# Mutating a nanobody against flavin reductase

The target is flavin reductase from Gluconacetobacter: MAQDVYADDVRMEQAEARALFLEAMSRVAAPVGIVVTDGPAGRYGITVSSVASVSADPPMVLACINQRSPIAGPLAANRLYTVNMLSPAQAEMAERFAGRDGRYPAYDFGCGAWHAGELGEICLEDAIATLTCTPEQVVQAGTHVIVIGRVLRTVVRDDSALLYCRREFCRPVGLSASA

The starting nanobody, numbered sequentially like the target, is: QVQLVESGGGLVQAGGSLRLSCAASGLTSSLNVMAWFRRAPGKEREFVAAIFWNLDFTYYADSVKGRFTISRDHAKNTVSLQMNSLRPEDTAVYYCAASTRGINPADGDEDEYEYWGQGTRVTVSA

Predicted complex (target, then binder):
């Protein structure tokens, strides 16, 4: 009985810690993008909210990919991928590429408009930014891999970013704006 | 000290099969990638296959694709290479390699691997 109570307390503390971590992360507004690769290992895409700049010289970016996602291995094997940062008009695409049920079916690229970039990579039409990357490091950490890539090409459009915060899609509002 | 020990090499007739094993010991960090390389007589060492330790994805050189299968056993800290439909040109010393760093195994770059075994000889007779 005493050992059972102690074990229950430990499980409760771990569950509370996980819940607090998820709550904290949900309050961090994150830009939403779609990572896409196409090549000998196949064509795959996945929605991420984990894109971060690593370096400007050379230009490098990371994204964290669930290691159970079908894209996780092919990213390295295909040698090129794109990071397509979304606008608010593209929120439906973010849902379609999110892989929500724990299974990752083949993605239907019929959602959205795509074109071949200068290097033959797959780029999202109307993304606010498209970064063409080659993977340089793949680091396994917990449930995810961190894919660190060198940015070979950058295309930018003048549009608002799609954000994710408190489990909702949002858009940024500048602090100088008068309500 | 980190040690990689290969086993399973030997002499086999063309068309035959062999299974190589590599056991890792003395690791102070988690494995990230394990790989097999080979060195044929008079040639430079070349990439054969690699596997992520935790991610279920593998890489193969074109020359062995469809014939060789790399696998791993987390409990034993081993990687294996099942070699089927062997050809005389597969004759080489086979080396196990490992990295604990985040690397991209698709390039087959031997300079990315921190630890190396001594090798096991495979001879495929006509």
């Amino acid at each position: 009985m005493a050992q059972d109570v102690y074990a229950d307390d430990v499980r409760m503390e771990q569950a509370e810690a996980r819940a607090l971590f998820l709550e904290a992360m949900s309050r961090v507004a994150a830009p939403v993008g779609i990572v896409v690769t196409d090549g000998p290992a196949g064509r795959y895409g996945i929605t991420v909210s984990s894109v971060a700049s690593v370096s400007a010289d050379p230009p490098m970016v990371l994204a964290c990919i669930n290691q159970r996602s079908p894209i996780a291995g092919p990213l390295a094997a295909n040698r090129l991928y794109t990071v397509n940062m979304l606008s608010p008009a593209q929120a439906e695409m973010a849902e379609r590429f999110a892989g929500r049920d724990g299974r990752y079916p083949a993605y239907d690229f019929g959602c959205g408009a795509w074109h071949a970039g200068e290097l033959g990579e797959i780029c999202l039409e109307d993304a606010i930014a498209t970064l063409t990357c080659t993977p340089e490091q793949v680091v396994q950490a917990g449930t995810h891999v961190i894919v660190i890539g060198r940015v070979l090409r950058t295309v930018v459009r003048d549009d608002s970013a799609l954000l994710y915060c408190r489990r909702e899609f949002c858009r940024p509002v500048g602090l100088s704006a008068s309500a | 000290q980190v040690q990689l020990v290969e086993s399973g090499g030997g002499l086999v007739q063309a068309g035959g099969s062999l299974r190589l094993s590599c056991a890792a010991s003395g690791l102070t960090s988690s494995l990230n990638v394990m790989a097999w390389f080979r060195r044929a007589p008079g040639k430079e060492r070349e990439f054969v296959a690699a596997i992520f330790w935790n991610l279920d994805f593998t890489y193969y050189a074109d020359s062995v694709k469809g014939r060789f299968t790399i696998s791993r056993d987390h409990a034993k800290n081993t990687v294996s290479l099942q070699m089927n439909s062997l050809r005389p040109e597969d004759t080489a010393v086979y080396y196990c390699a490992a990295s604990t760093r985040g690397i991209n195994p698709a390039d087959g770059d031997e300079d990315e691997y921190e630890y190396w075994g001594q090798g096991t000889r495979v001879t495929v007779s006509a």

Every structure and effect on binding described here comes from computation, not experiment.

1. Binder F52 rests against target V138 and Q140, L55 against target Q67 and A72, and D107 forms a salt bridge with target R79. Is F52->Y/L55->S/D107->E predicted to improve on the starting design? No, it is a large step backward, and the start remains the incumbent, the best design so far. The variant cannot be placed reliably on the target. Serine may be too small and polar to replace leucine, but no mutation is isolated.

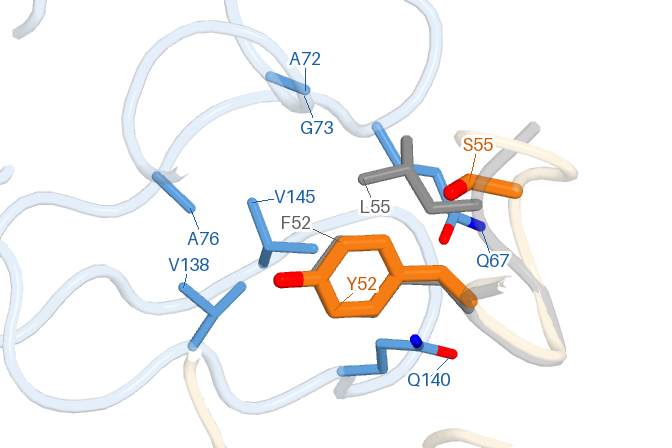
F52->Y/L55->S overlaid on the earlier pose near target Q67, A72, V138 and Q140, with old side chains gray, new ones orange and target residues blue. Each close-up shows one of several predicted models, with close polar atoms joined by dashes; a bond that most other predictions lack is treated as absent in the text.

2. Binder Y59 lies against target A77, and the A106 backbone hydrogen-bonds to target R79. Is predicted binding impaired by Y59->L/A106->E? Yes, severely. No dependable pose emerges, perhaps because an aromatic ring is lost or because a new charge sits at the interface.

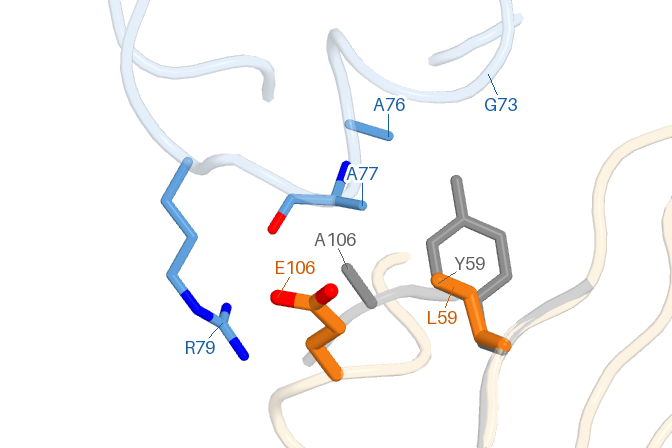
Y59->L/A106->E overlaid on the earlier pose near target A77 and R79.

3. Binder L31 has no lasting contact, while D107 pairs with target R79. Would L31->Q/D107->N be a stronger or a weaker candidate? Stronger, by prediction, and it becomes the incumbent. Q31 lies against target Q140 and hydrogen-bonds to its backbone, while N107 holds target R79 through a hydrogen bond. Binder G102 gains a backbone bond with target V138, though binder N32 and F52 lose their contacts with Q140. Glutamine's amide may help, since leucine's side chain cannot hydrogen-bond.

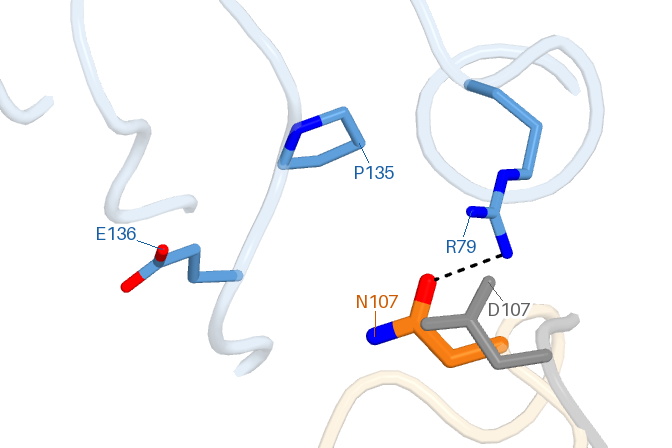
D107->N beside target R79, P135 and E136.

4. Binder F52, F57 and N107 meet target V138, G73 and R79, respectively. Is F52->I/F57->W/N107->I predicted to improve on the incumbent? No, it falls far behind. Its placement is uncertain. Reshaping both aromatic positions may spoil the fit, and isoleucine cannot keep asparagine's side-chain hydrogen bond.

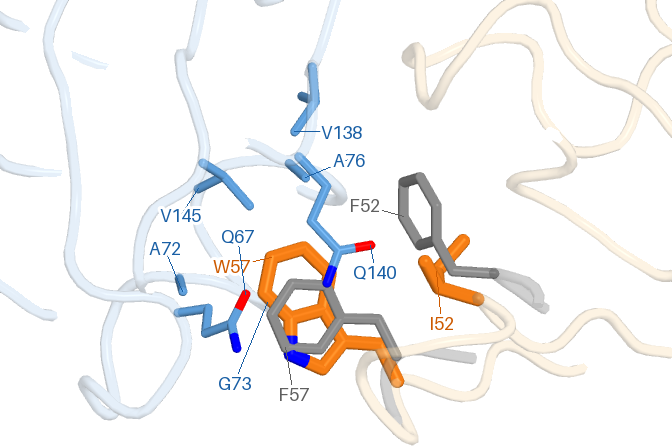
F52->I/F57->W near target G73, V138 and Q140.

5. Binder Q31 bonds to the backbone of target Q140, and L55 touches target Q67 and Q140. Binder N104 touches target A76 and V138 and bonds to the backbone of P135. Does Q31->V/L55->H/N104->Y impair modelled binding? Yes, greatly. No trustworthy pose results, plausibly because two amides that bonded to the target backbone are gone.

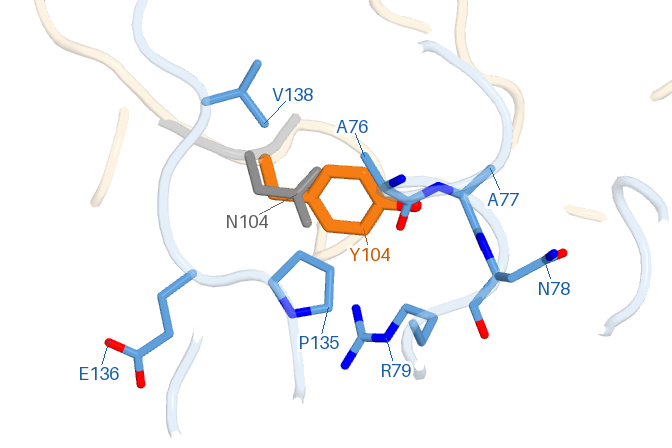
N104->Y overlaid on the earlier pose near target A76, P135 and V138.

6. Binder Q31 and L55 both touch target Q140, and L55 also reaches target Q67. Would Q31->Y/L55->S be expected to bind more strongly or more weakly? Far more weakly, it seems, and its position is unresolved. As in step 1, serine removes nonpolar bulk at 55, though losing the Q31 amide could also matter.

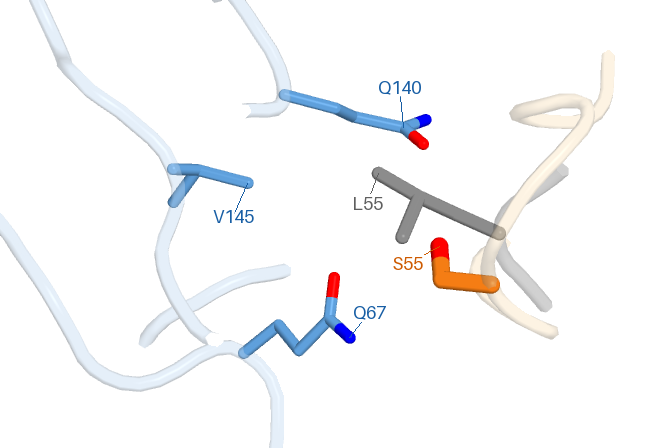
L55->S near target Q67, Q140 and V145.

7. Binder Q31 and N104 bond to the target backbone at Q140 and P135, while L55 leans on target Q67 and Q140. Is Q31->N/L55->W/N104->M a predicted improvement? No, it is roughly equal, so the incumbent stays. In a shifted pose, W55 spreads over target Q67, A72, G73, Q140 and V145. N31 bonds to the backbone of target V138, and M104 pairs backbones with target A76 and touches A77. Such gains may be offset by lost contacts, including binder G102's backbone bond and Y59's hold on target A77.

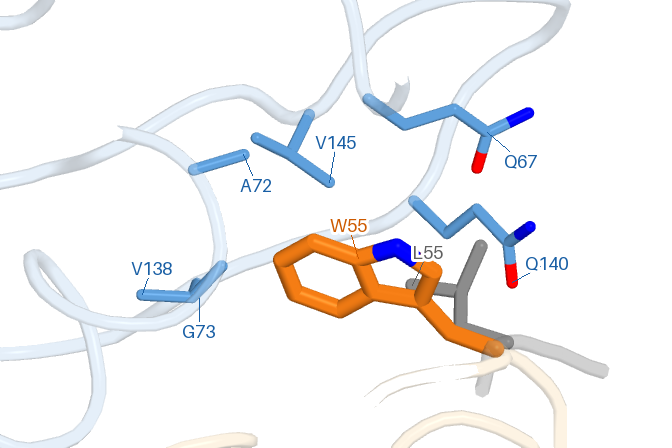
L55->W with target Q67, A72, G73, Q140 and V145.

8. Binder F57 sits on target G73, and A106 only grazes target A76, A77 and R79. Is computed binding impaired by F57->Y/A106->G? Yes, badly. There is no reliable pose to inspect. The added hydroxyl may fit poorly against the target helix, or glycine may loosen the binder's CDR3 loop.

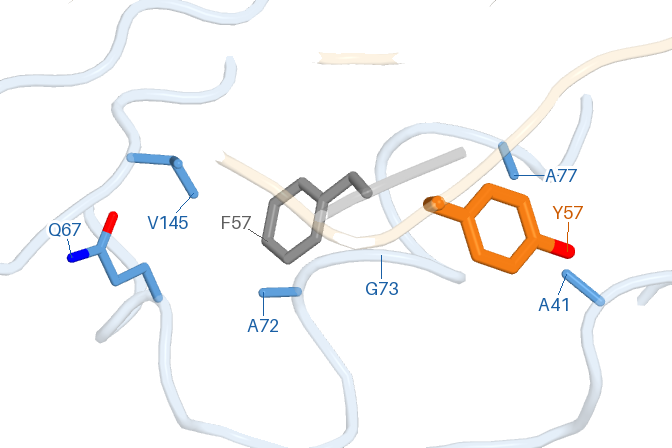
F57->Y near target A72, G73 and A77.

9. Binder G102 pairs backbones with target V138, I103 brushes target E136 to V138, and N104 bonds to target P135. Would G102->D/I103->M/N104->V make a stronger or a weaker candidate? Much weaker, the prediction says, with no settled placement. Glycine may allow a close approach to the target strand that aspartate hinders, though the other mutations could contribute.

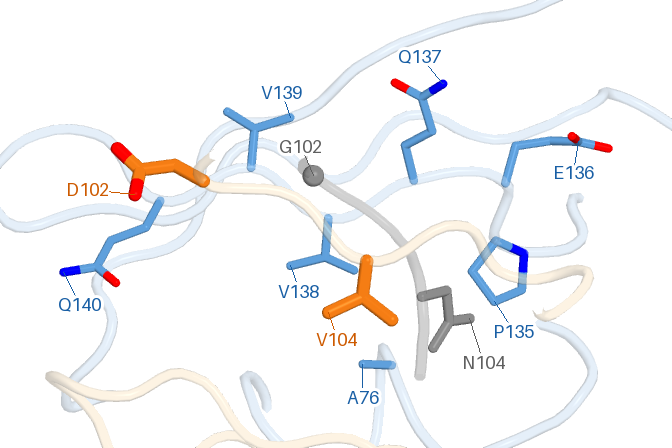
G102->D/N104->V beside target P135 to Q140.

10. Binder L55 contacts target Q67 and Q140, and N107 hydrogen-bonds to target R79. Is L55->N/N107->F predicted to beat the incumbent? No, it is a major setback. The variant finds no convincing pose. A small polar residue at 55 may again be unhelpful, and phenylalanine lacks the amide that bonded to R79.

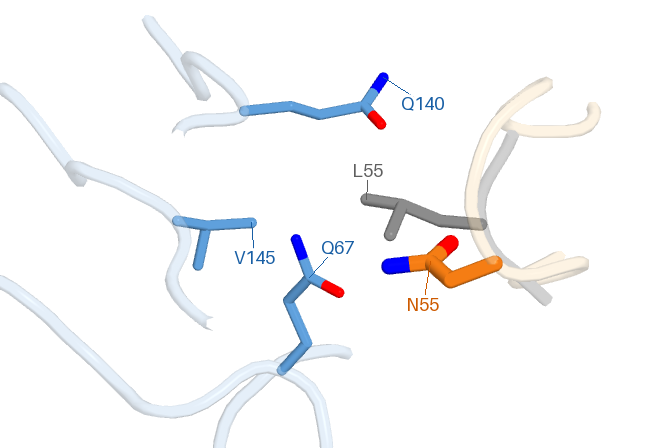
L55->N overlaid on the earlier pose near target Q67, Q140 and V145.

11. Binder F52 and G102 both engage target V138, while F57 covers target G73. Does F52->R/F57->L/G102->I impair predicted binding? Yes, sharply. Its placement is unclear, but losing two rings, adding a charge beside valine and crowding the glycine site are all plausible costs.

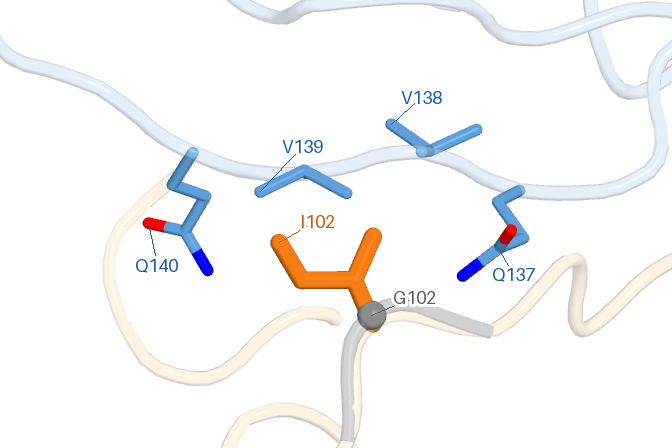
G102->I overlaid on the earlier pose beside target Q137 to Q140.

12. Binder L55 touches target Q67 and Q140, N104 engages target A76, P135 and V138, and A106 skims target A76, A77 and R79. Would L55->W/N104->I/A106->L be stronger or weaker? Stronger, as modelled, and it is the new incumbent. The pose shifts, and W55 lies against target Q67, A72 and V145 while hydrogen-bonding to the Q67 backbone. I104 and L106 make no persistent contact, and binder Y59 and G102 lose their links to target A77 and V138. Tryptophan's broad ring and NH donor may explain the gain, although it brings no net benefit with different partners in step 7.

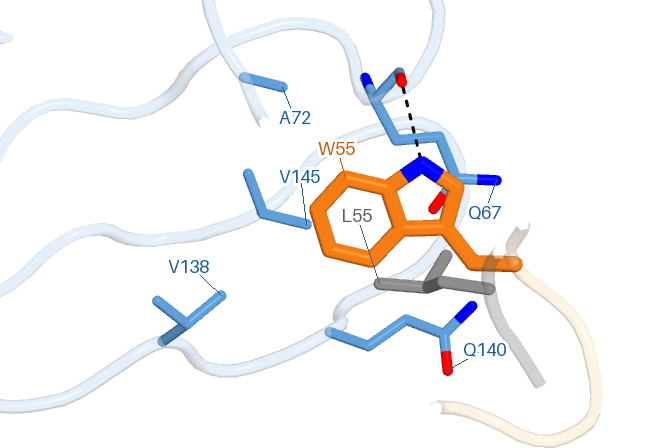
L55->W with target Q67, A72 and V145.

13. Binder F57 rests on target G73, while F52 and I104 now lack stable contacts. Is F52->Y/F57->M/I104->L an expected improvement on the incumbent? No, it is far worse, and no clear pose forms. The mutations look mild, but a flat ring may suit the surface at G73 better than flexible methionine does.

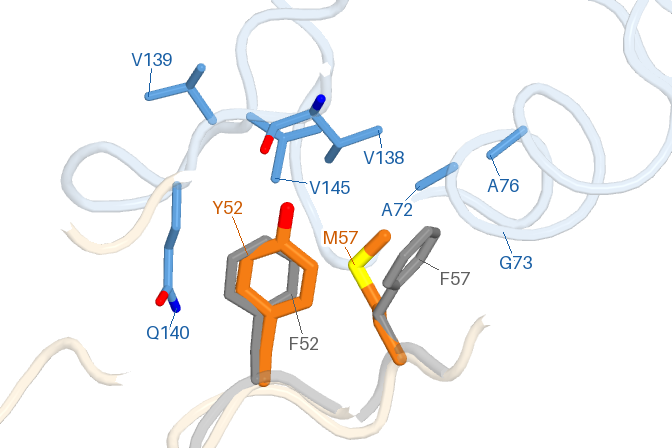
F52->Y/F57->M overlaid on the earlier pose near target G73, V138 and Q140.

14. Binder N54 just reaches target Q140, and T58 has no regular contact. Is predicted binding impaired by N54->S/T58->S? Not at all; it is enhanced, and both mutations are carried forward. S54 hydrogen-bonds to target Q140, while S58 stays unengaged. The shorter side chain at 54 may place its polar group better, though neither mutation is tested alone.

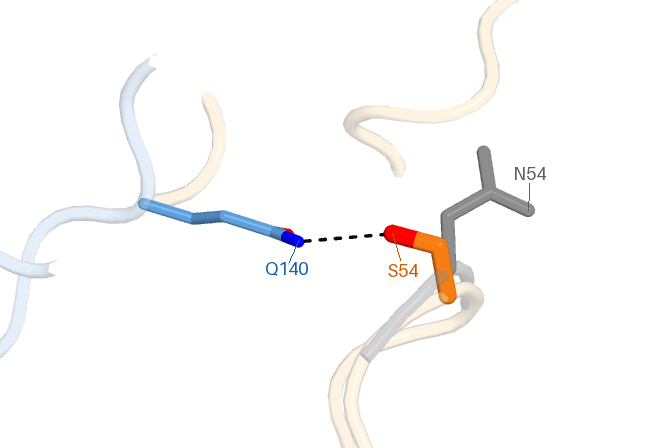
N54->S beside target Q140.

15. Neither binder D56 nor D109 touches the target consistently. Would D56->P/D109->R be a stronger or a weaker candidate? Neither; it is predicted to be about equivalent, and the incumbent stays. P56 finds no partner and R109 only brushes target Q137, which fits the small difference.

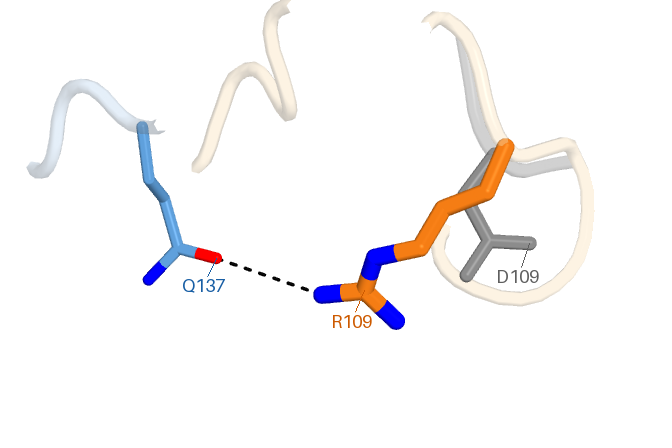
D109->R near target Q137.

16. Binder Y113, like D56 and D109, has no sustained target contact. Is D56->P/D109->R/Y113->F predicted to improve on the incumbent? No, it is a step backward. None of the new residues holds the target. Only Y113->F separates this from step 15, which suggests that the hydroxyl matters, perhaps for loop shape, but the contacts do not explain it.

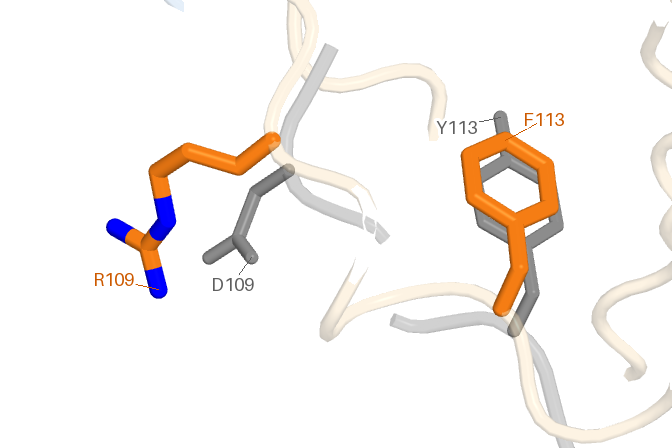
D109->R/Y113->F, with no target residue close enough to draw.

17. Binder D56 and E112 both lack a regular target partner. Does D56->P/E112->V impair computed binding? Not at all; it is greatly enhanced, and this variant becomes the incumbent. Neither new residue engages the target steadily. Elsewhere, the binder S30 backbone bonds to target Q140, and S54 loses its bond there. W55 gains target Q140 and T143 while giving up A72 and its bond to the Q67 backbone. The effect seems indirect, perhaps through loop shape or reduced negative charge. D56->P brings no gain in steps 15 and 16, so E112->V or the pairing may be responsible.

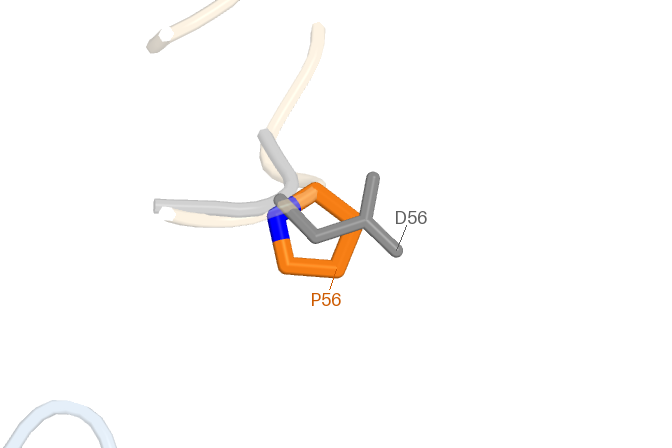
D56->P, with no target residue close enough to draw.

The best design overall comes from step 17 and carries L31->Q/N54->S/L55->W/D56->P/T58->S/N104->I/A106->L/D107->N/E112->V: QVQLVESGGGLVQAGGSLRLSCAASGLTSSQNVMAWFRRAPGKEREFVAAIFWSWPFSYYADSVKGRFTISRDHAKNTVSLQMNSLRPEDTAVYYCAASTRGIIPLNGDEDVYEYWGQGTRVTVSA

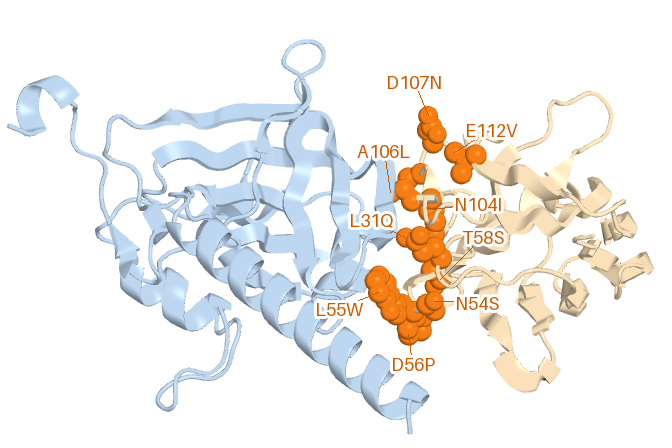
The whole final complex, with the target pale blue, the binder pale orange and the side chains that differ from the start as orange spheres.

What does this target want from a binder? The final design is predicted to bind far better than the start, and its confidently modelled interface favors an aromatic CDR2. W55 covers target Q67, Q140 and T143 to V145, and F52 meets target V138 and Q140. F57 lies on target Q67, A72, G73 and V145, and Y59 on target A76, A77 and V138.

The predictions also favor hydrogen bonds along the target strand from E136 to Q140. Binder Q31 and the S30 backbone bond to Q140, while binder G102, I104 and L106 pair backbones with target Q140, V138 and E136. Nonpolar side chains add cover, I103 on target Q137 and V139, and L106 on target P135 and E136. Serine at 54, proline at 56 and valine at 112 belong to favored combinations, although they lack steady contacts in the final model.

The predictions disfavor replacing F52, F57, Y59 or G102, putting a small polar residue at 55, or making 107 hydrophobic. Each of those warnings rests on combined mutations, whereas the case for keeping tyrosine at 113 comes from two variants that differ only there.